Fitting a helical minibinder to an SRPBCC family protein

This site poses a problem of mixed chemistry: acidic side chains lie among isoleucines, a cysteine and a tyrosine, so a binder must cover nonpolar surface while accommodating the charges beside it. The target is an SRPBCC family protein from Chloroflexota, possibly a single domain of it, and the binder has 91 residues.

Target sequence: MGKLIHNTASCSVFTYALDVPVLRPLVLSFLTDISRMPEWASNIAKCTQISDGKLEEGSCFEVISSVMGKTLTHEVIIISLNPGFKYTVQSYSGPLPFRIEYNLQDSKKGTFISSKSEIDFSGLGPFISKIVEGFAKNQFEKDHQRLKELLESGI

Starting binder: PLTEEEEFWLEWEAVEELERRAAGKDFLRELRVGHARFFHRMGKLGKLDRVTEEDVEEFYREEFGGKKPSEEFERLFKETLLDFFRAWRER

Here is the predicted structure of the unmutated complex.
């Protein structure tokens, strides 16, 4: 079982929050539409479900991405899907293990979204990991700005 | 018409194809998916510190019983998990 367990003390943590004028079930529906992740997560080329059945907690999917010109392949499991409120995924295969959690709350304007991403860059060594972490932080912020734009434009 | 030698080589090619399929990428991917889902289920039930052979057997039956995978797949799926939990428990 590849990299399901990692030391959180070695992980880089990225957080973001946004408030969008879209109802919470529609926001969750968009976030869990894994084939559309490339529309807002710019380093992701393709996401494909690899487990049987409809998407639910325990479902698995493959993520093909590009980081600094290298193609990465991850396999990911949905470890929590609380209808309308929480969506958590965790990689179990691939380099740079990660875990991403989205929490959704109703707001006066629509939905308040908070996200937390934990990524273990320590396998790259001290110099390269700092460089990749910097690029990842900038990309994380850009992707959330893009997500906001898509949600506000009427997905 | 085919000669006996040509029939032999055609039959050998079929054997080689079956061997390639048994060791293909889909085989290993399905093992990883099944293992990830098993760990998730045991974690959800709060049983990661006390996984038993019966837990693995029950999961295998539920997850794969309708697909009837090869004996090699079944052996690798179960032995990998049981060896892992045995070693982990001994740490």
């Amino acid at each position: 079982m590849g990299k399901l367990i990692h030391n959180t003390a070695s992980c880089s943590v990225f957080t973001y929050a946004l408030d969008v004028p879209v109802l919470r079930p529609l926001v969750l529906s968009f976030l869990t539409d894994i084939s559309r992740m490339p529309e807002w997560a710019s380093n992701i080329a393709k996401c494909t479900q690899i487990s049987d059945g409809k998407l639910e907690e325990g479902s698995c999917f493959e993520v093909i991405s590009s980081v600094m010109g290298k193609t990465l392949t991850h396999e990911v499991i949905i470890i929590s899907l609380n209808p309308g409120f929480k969506y958590t995924v965790q990689s179990y295969s691939g380099p740079l293990p990660f875990r991403i959690e989205y929490n959704l709350q109703d707001s006066k304007k629509g939905t308040f979204i908070s996200s937390k991403s934990e990524i273990d860059f320590s396998g790259l060594g001290p110099f390269i990991s700092k460089i990749v972490e910097g690029f990842a932080k900038n990309q994380f912020e850009k992707d959330h700005q893009r997500l906001k734009e898509l949600l506000e434009s009427g997905i | 018409p085919l000669t006996e030698e040509e029939e032999f080589w055609l039959e050998w090619e079929a054997v080689e194809e079956l061997e390639r399929r048994a060791a293909g990428k889909d085989f290993l991917r399905e093992l990883r998916v099944g293992h990830a889902r098993f760990f998730h289920r045991m974690g959800k039930l709060g049983k990661l510190d006390r996984v038993t052979e019966e837990d693995v057997e029950e999961f295998y039956r539920e997850e794969f019983g309708g697909k009837k995978p090869s004996e090699e797949f079944e052996r690798l799926f179960k032995e990998t998990l049981l060896d892992f939990f045995r070693a982990w428990r001994e740490r």

Every structure and outcome here is a computational prediction, judged at the interface rather than measured. At the start, the binder works mainly through helix 2, where its Arg29 forms salt bridges with target Glu62 and Glu75 and its Val33 rests on target Ile50 and Cys60. Each step makes a substitution in the template, the best design so far, and is compared with it.

Step 1. Does Arg32Tyr reduce predicted binding to the target?

Result: Yes, greatly. Binder Arg32, on helix 2, forms a salt bridge with target Glu75. Tyrosine has no positive charge to offer, and the variant cannot be placed on the target with confidence.

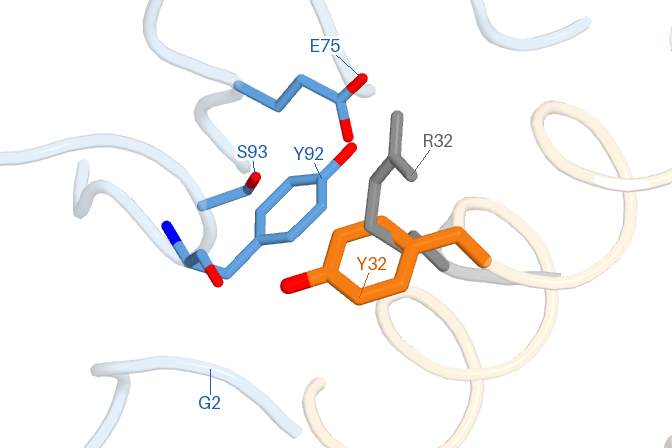
Arg32Tyr laid onto the template's pose near target Glu75 and Tyr92, with the old side chain gray, the new one orange and target residues blue. In every panel, a dashed line is a polar contact in that particular model; some don't hold up in repeat predictions, and the text doesn't count them.

Step 2. Does Arg37Gly make the binder less effective in the model?

Result: Yes, far less effective. Binder Arg37, on helix 2, hydrogen-bonds to the backbone of target Gly58 and lies against Cys60. Glycine removes that side chain and tends to loosen helices; either could explain why no reliable pose emerges.

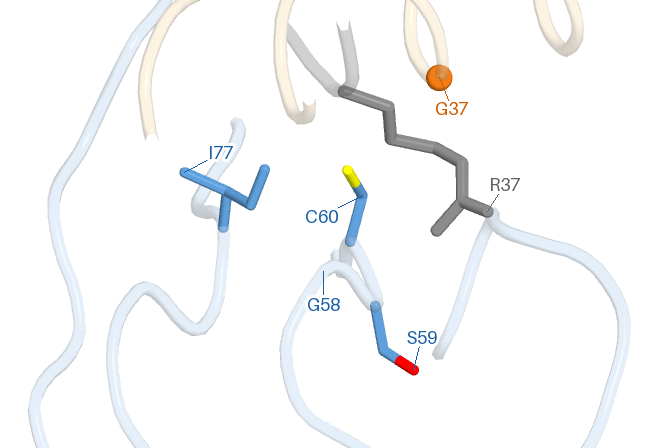
Arg37Gly laid onto the template's pose near target Gly58 and Cys60.

Step 3. Gain, loss or no change in predicted binding from Arg32Val?

Result: A large loss, again without a trustworthy pose. Small valine and aromatic tyrosine both forfeit the salt bridge to target Glu75, which suggests that this position needs arginine's charge and reach.

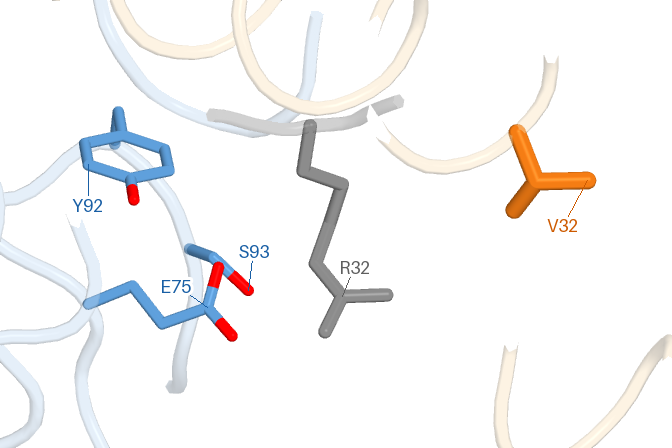
Arg32Val laid onto the template's pose near target Glu75 and Tyr92.

Step 4. Before His40Phe goes on an order sheet, is it expected to hurt binding?

Result: No, it should help. Binder His40, on helix 2, hydrogen-bonds to target Glu57 and contacts Ile77 and Ile79. Phenylalanine gives up the hydrogen bond, still touches these residues and adds Gly58; a nonpolar ring probably suits the isoleucines better. The pose also shifts, bringing binder Glu4 against target Gly125 and binder Glu5 against target Met68 and Ile128. His40Phe joins the template.

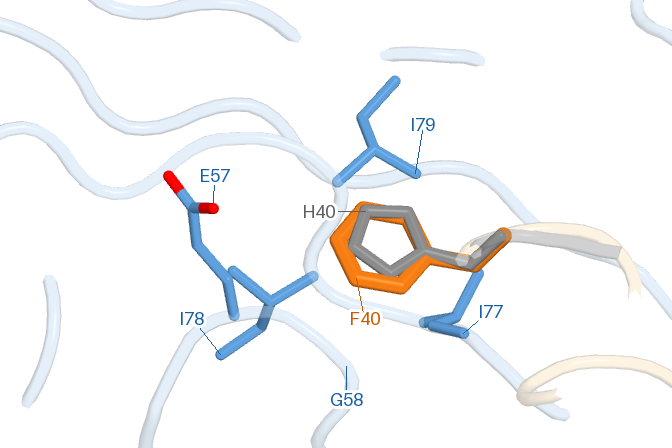
His40Phe beside target Glu57, Gly58, Ile77 and Ile79.

Step 5. In which direction does Phe40Lys shift predicted affinity?

Result: Downward. Lysine leaves target Ile77 and Ile79 for a salt bridge with Glu56 and a hydrogen bond to the Asp52 backbone. The binder moves, its Arg29 and Val33 lose target Ile50, and Arg32 takes over target Glu62 from Arg29. The new polar contacts apparently do not repay the lost packing.

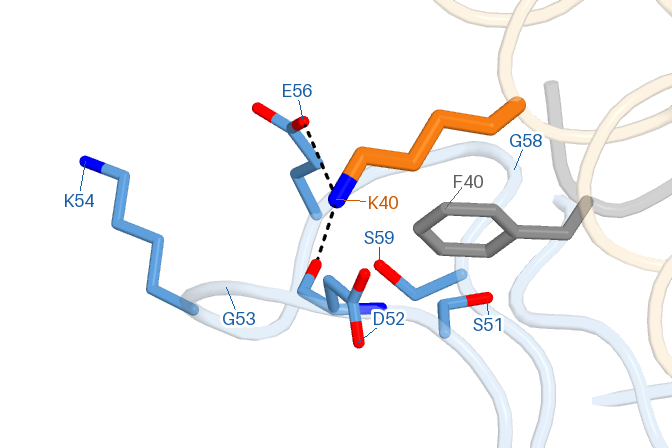
Phe40Lys near target Asp52, Glu56 and Gly58, with the old binder laid onto the new pose.

Step 6. Does Glu4Asp reduce modelled binding?

Result: No, binding holds. On binder helix 1, the shorter acid rests against target Gly125 just as glutamate does, so length seems to matter little in this pose. The template keeps Glu4.

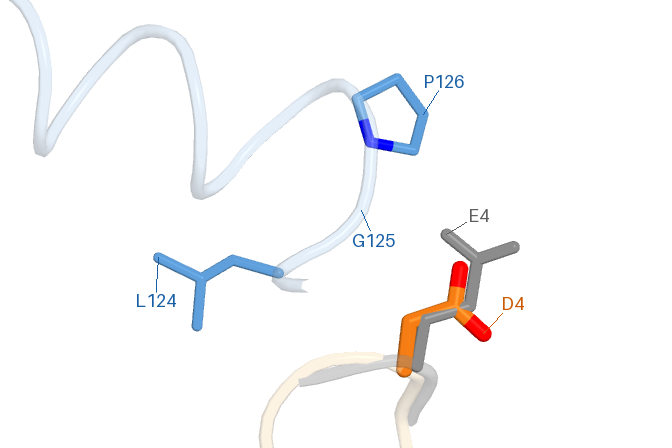
Glu4Asp beside target Leu124, Gly125 and Pro126.

Step 7. Is the binder predicted to be less effective with Phe40Val?

Result: No, about equally effective. Valine lets go of target Glu57 and Gly58 but still covers Ile77 and Ile79. Nearby, binder Arg37 trades target Cys60 for Ile77, and binder Lys44 trades its salt bridge for a hydrogen bond to the target Ile79 backbone. Nonpolar character seems more important at position 40 than a ring. Phe40 stays.

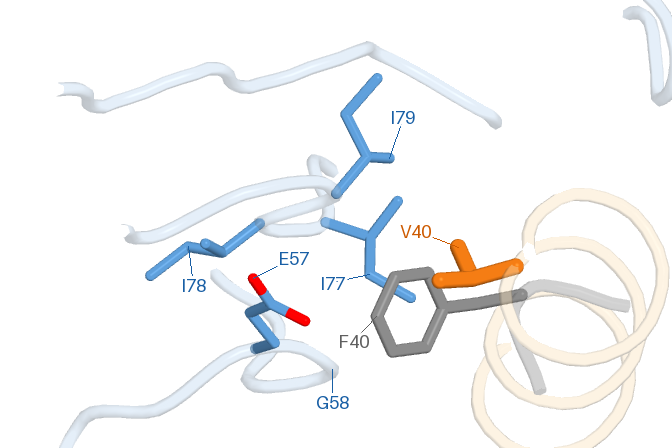
Phe40Val beside target Glu57, Ile77 and Ile79.

Step 8. Does the model give a gain, a loss or no change for Phe39Leu?

Result: A loss. Binder Phe39, on helix 2, lies against target Leu4 and Ile5. Leucine, perhaps too short, holds neither steadily, and the contacts of binder Glu4 and Glu5 disappear too.

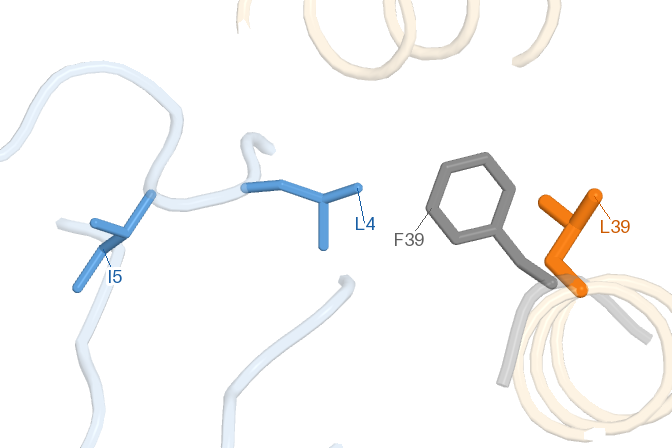
Phe39Leu near target Leu4 and Ile5.

Step 9. Would ordering Glu4Leu cost any predicted binding?

Result: Yes, binding suffers. Leucine loses target Gly125 and finds no lasting partner. As the pose shifts, binder Glu5 leaves target Met68 and Ile128, and binder Phe8 leaves target Pro95. Since aspartate is tolerated, an acidic or polar residue may be preferred, though the contacts do not show why.

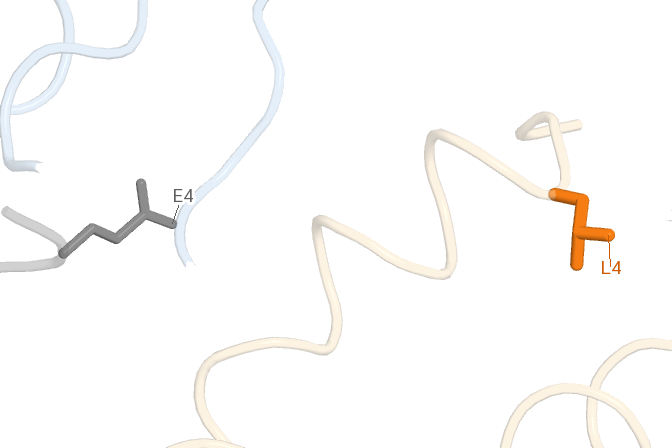
Glu4Leu, with the old binder laid onto the new pose and no target residue close enough to draw.

Step 10. Which way is Glu5Asn expected to move affinity?

Result: Down. Binder Glu5, on helix 1, lies against target Met68, Leu124 and Ile128, presumably using its methylene groups. The shorter asparagine keeps none of these contacts. The pose changes, and binder Glu4 and Phe8 lose contacts as well.

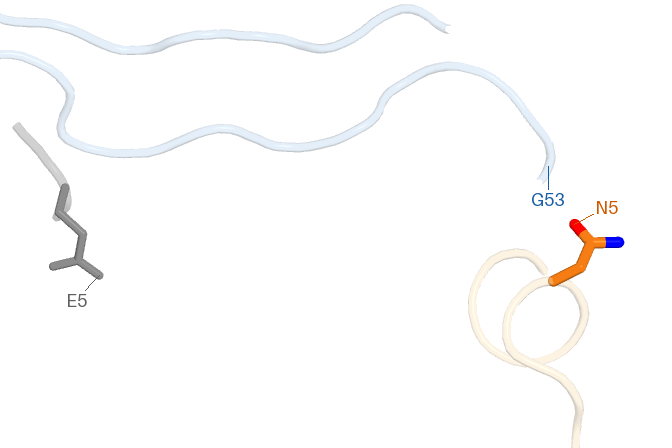
Glu5Asn near target Gly53, with the old binder laid onto the new pose.

Step 11. Does Ala36Leu weaken computed binding?

Result: Yes, sharply. Binder Ala36, on helix 2, sets its methyl group against target Tyr92. With leucine, the model finds no dependable arrangement, probably because the larger side chain has no room.

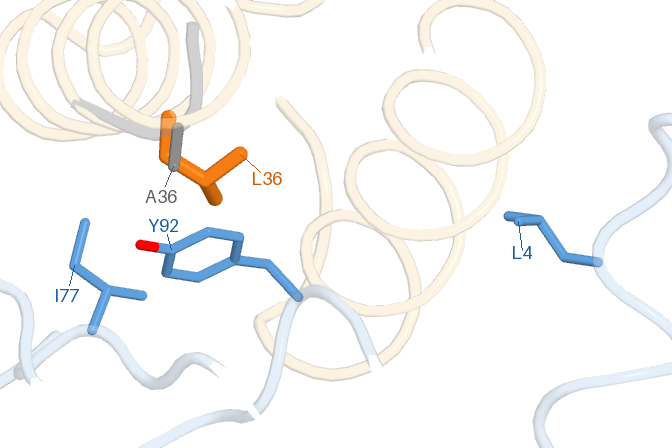
Ala36Leu beside target Leu4, Ile77 and Tyr92.

Step 12. Does Lys44His leave the binder less effective in the prediction?

Result: Yes, less effective. Binder Lys44, on helix 2, forms a salt bridge with target Glu57. Histidine, shorter and mostly neutral, only grazes that residue, and binder Phe39 loses target Ile5. Phe40Val gives up the same bridge at no evident cost, but there lysine finds another partner, which may be the difference.

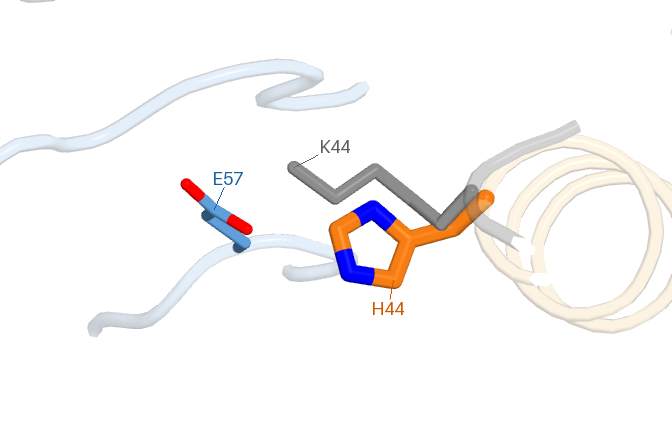
Lys44His near target Glu57.

Step 13. Predicted gain, loss or no change from Trp9Arg?

Result: A large gain. Binder Trp9, on helix 1, contacts target Met68, Lys70, Leu72 and Leu124. Arginine instead forms a salt bridge with target Asp120, and the pose shifts. Binder Glu4 leaves target Gly125 to pair with Arg99, binder Glu5 leaves target Met68 and Ile128, and binder Phe8 reaches target Gln90. The complementary charges plausibly anchor helix 1 in a better place. Trp9Arg joins His40Phe in the template.

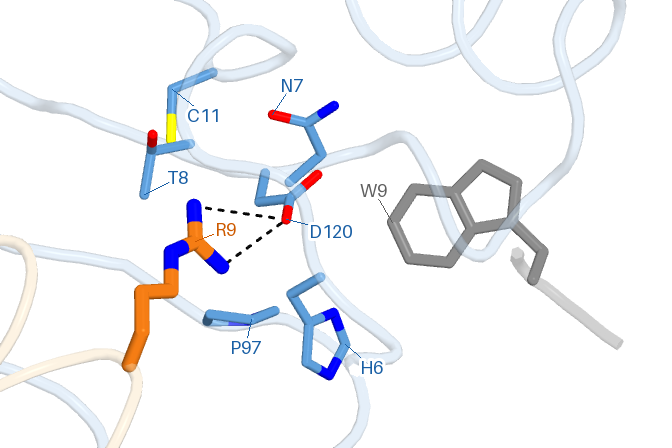
Trp9Arg near target Thr8, Pro97 and Asp120, with the old binder laid onto the new pose.

Step 14. If Arg9Leu were ordered, should we expect binding to suffer?

Result: Yes, badly. Leucine cannot pair with target Asp120 and makes no steady contact. The binder shifts, its Glu4 losing target Arg99 and its Phe8 losing target Gln90. Both tryptophan and leucine fall well short of arginine, which points to charge as the advantage here.

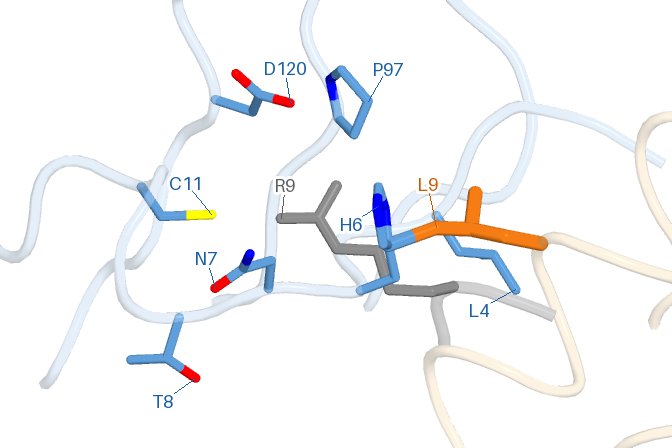
Arg9Leu near target Thr8, Pro97 and Asp120.

Step 15. Predict the direction in which Arg91Phe shifts affinity.

Result: Steeply downward, in the model. Arg91, at the binder's C-terminus, only brushes target Met1 and Gly2, and phenylalanine holds nothing steadily. Yet the pose moves: binder His35, Phe39 and Phe84 meet the target's N-terminal residues, while binder Glu4 and Phe8 lose target Arg99 and Gln90. The faint contacts of Arg91 do not explain so large an effect.

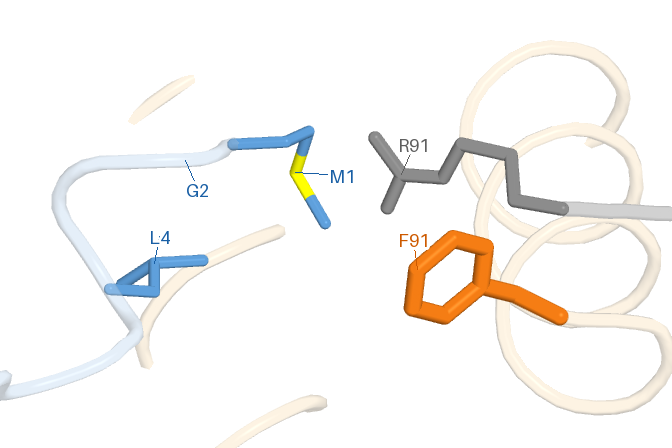
Arg91Phe near target Met1, Gly2 and Leu4.

Step 16. Does Glu13Asp lower predicted binding?

Result: No, binding holds. Neither acid at this helix 1 position has a stable target partner. Binder Glu4 loses some packing against target Arg99, without apparent cost. The template keeps Glu13.

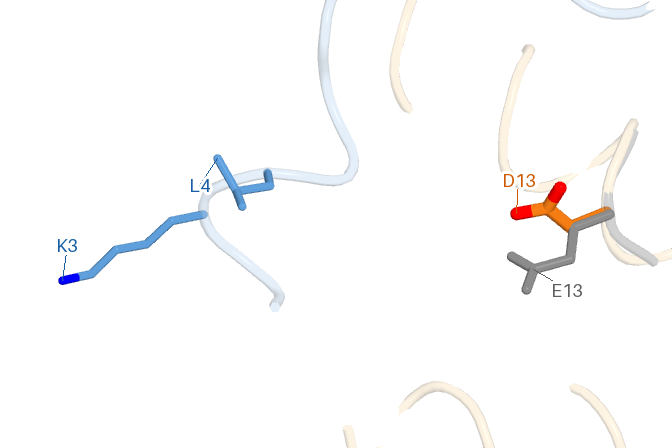
Glu13Asp near target Lys3 and Leu4.

The best design overall is His40Phe + Trp9Arg. It is predicted to bind far better than the starting binder, with a confidently modelled interface.

Final binder: PLTEEEEFRLEWEAVEELERRAAGKDFLRELRVGHARFFFRMGKLGKLDRVTEEDVEEFYREEFGGKKPSEEFERLFKETLLDFFRAWRER

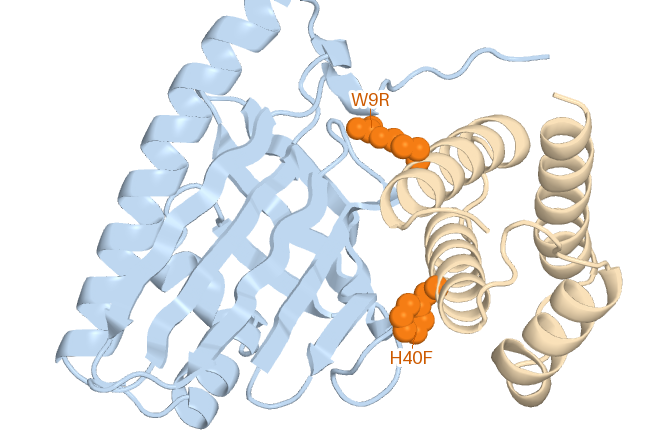
The final complex, with the target pale blue, the binder pale orange and the side chains that differ from the start as orange spheres.

On binder helix 2, the predictions favor long, positive side chains around a nonpolar center. Arg32 pairs with target Glu75, Lys44 pairs with target Glu57, and Arg37 reaches the target Gly58 backbone. Position 40 suits phenylalanine or valine over target Ile77 and Ile79, while position 36 suits a small residue against target Tyr92. Binder Arg29, Val33 and Lys67, the last paired with target Asp52, also contribute contacts but are untested.

On binder helix 1, the predictions favor arginine at position 9 for target Asp120, with an acid at position 4 facing target Arg99. Binder Phe8 and Trp12, also untested, cover the surface around target Pro97. The preferences for Glu5 and Phe39 come from the earlier pose and may not carry over. The changes to avoid are removing the positive side chains at binder positions 9, 32, 37 and 44, adding bulk at 36, placing lysine at 40, and exchanging Arg91 for phenylalanine.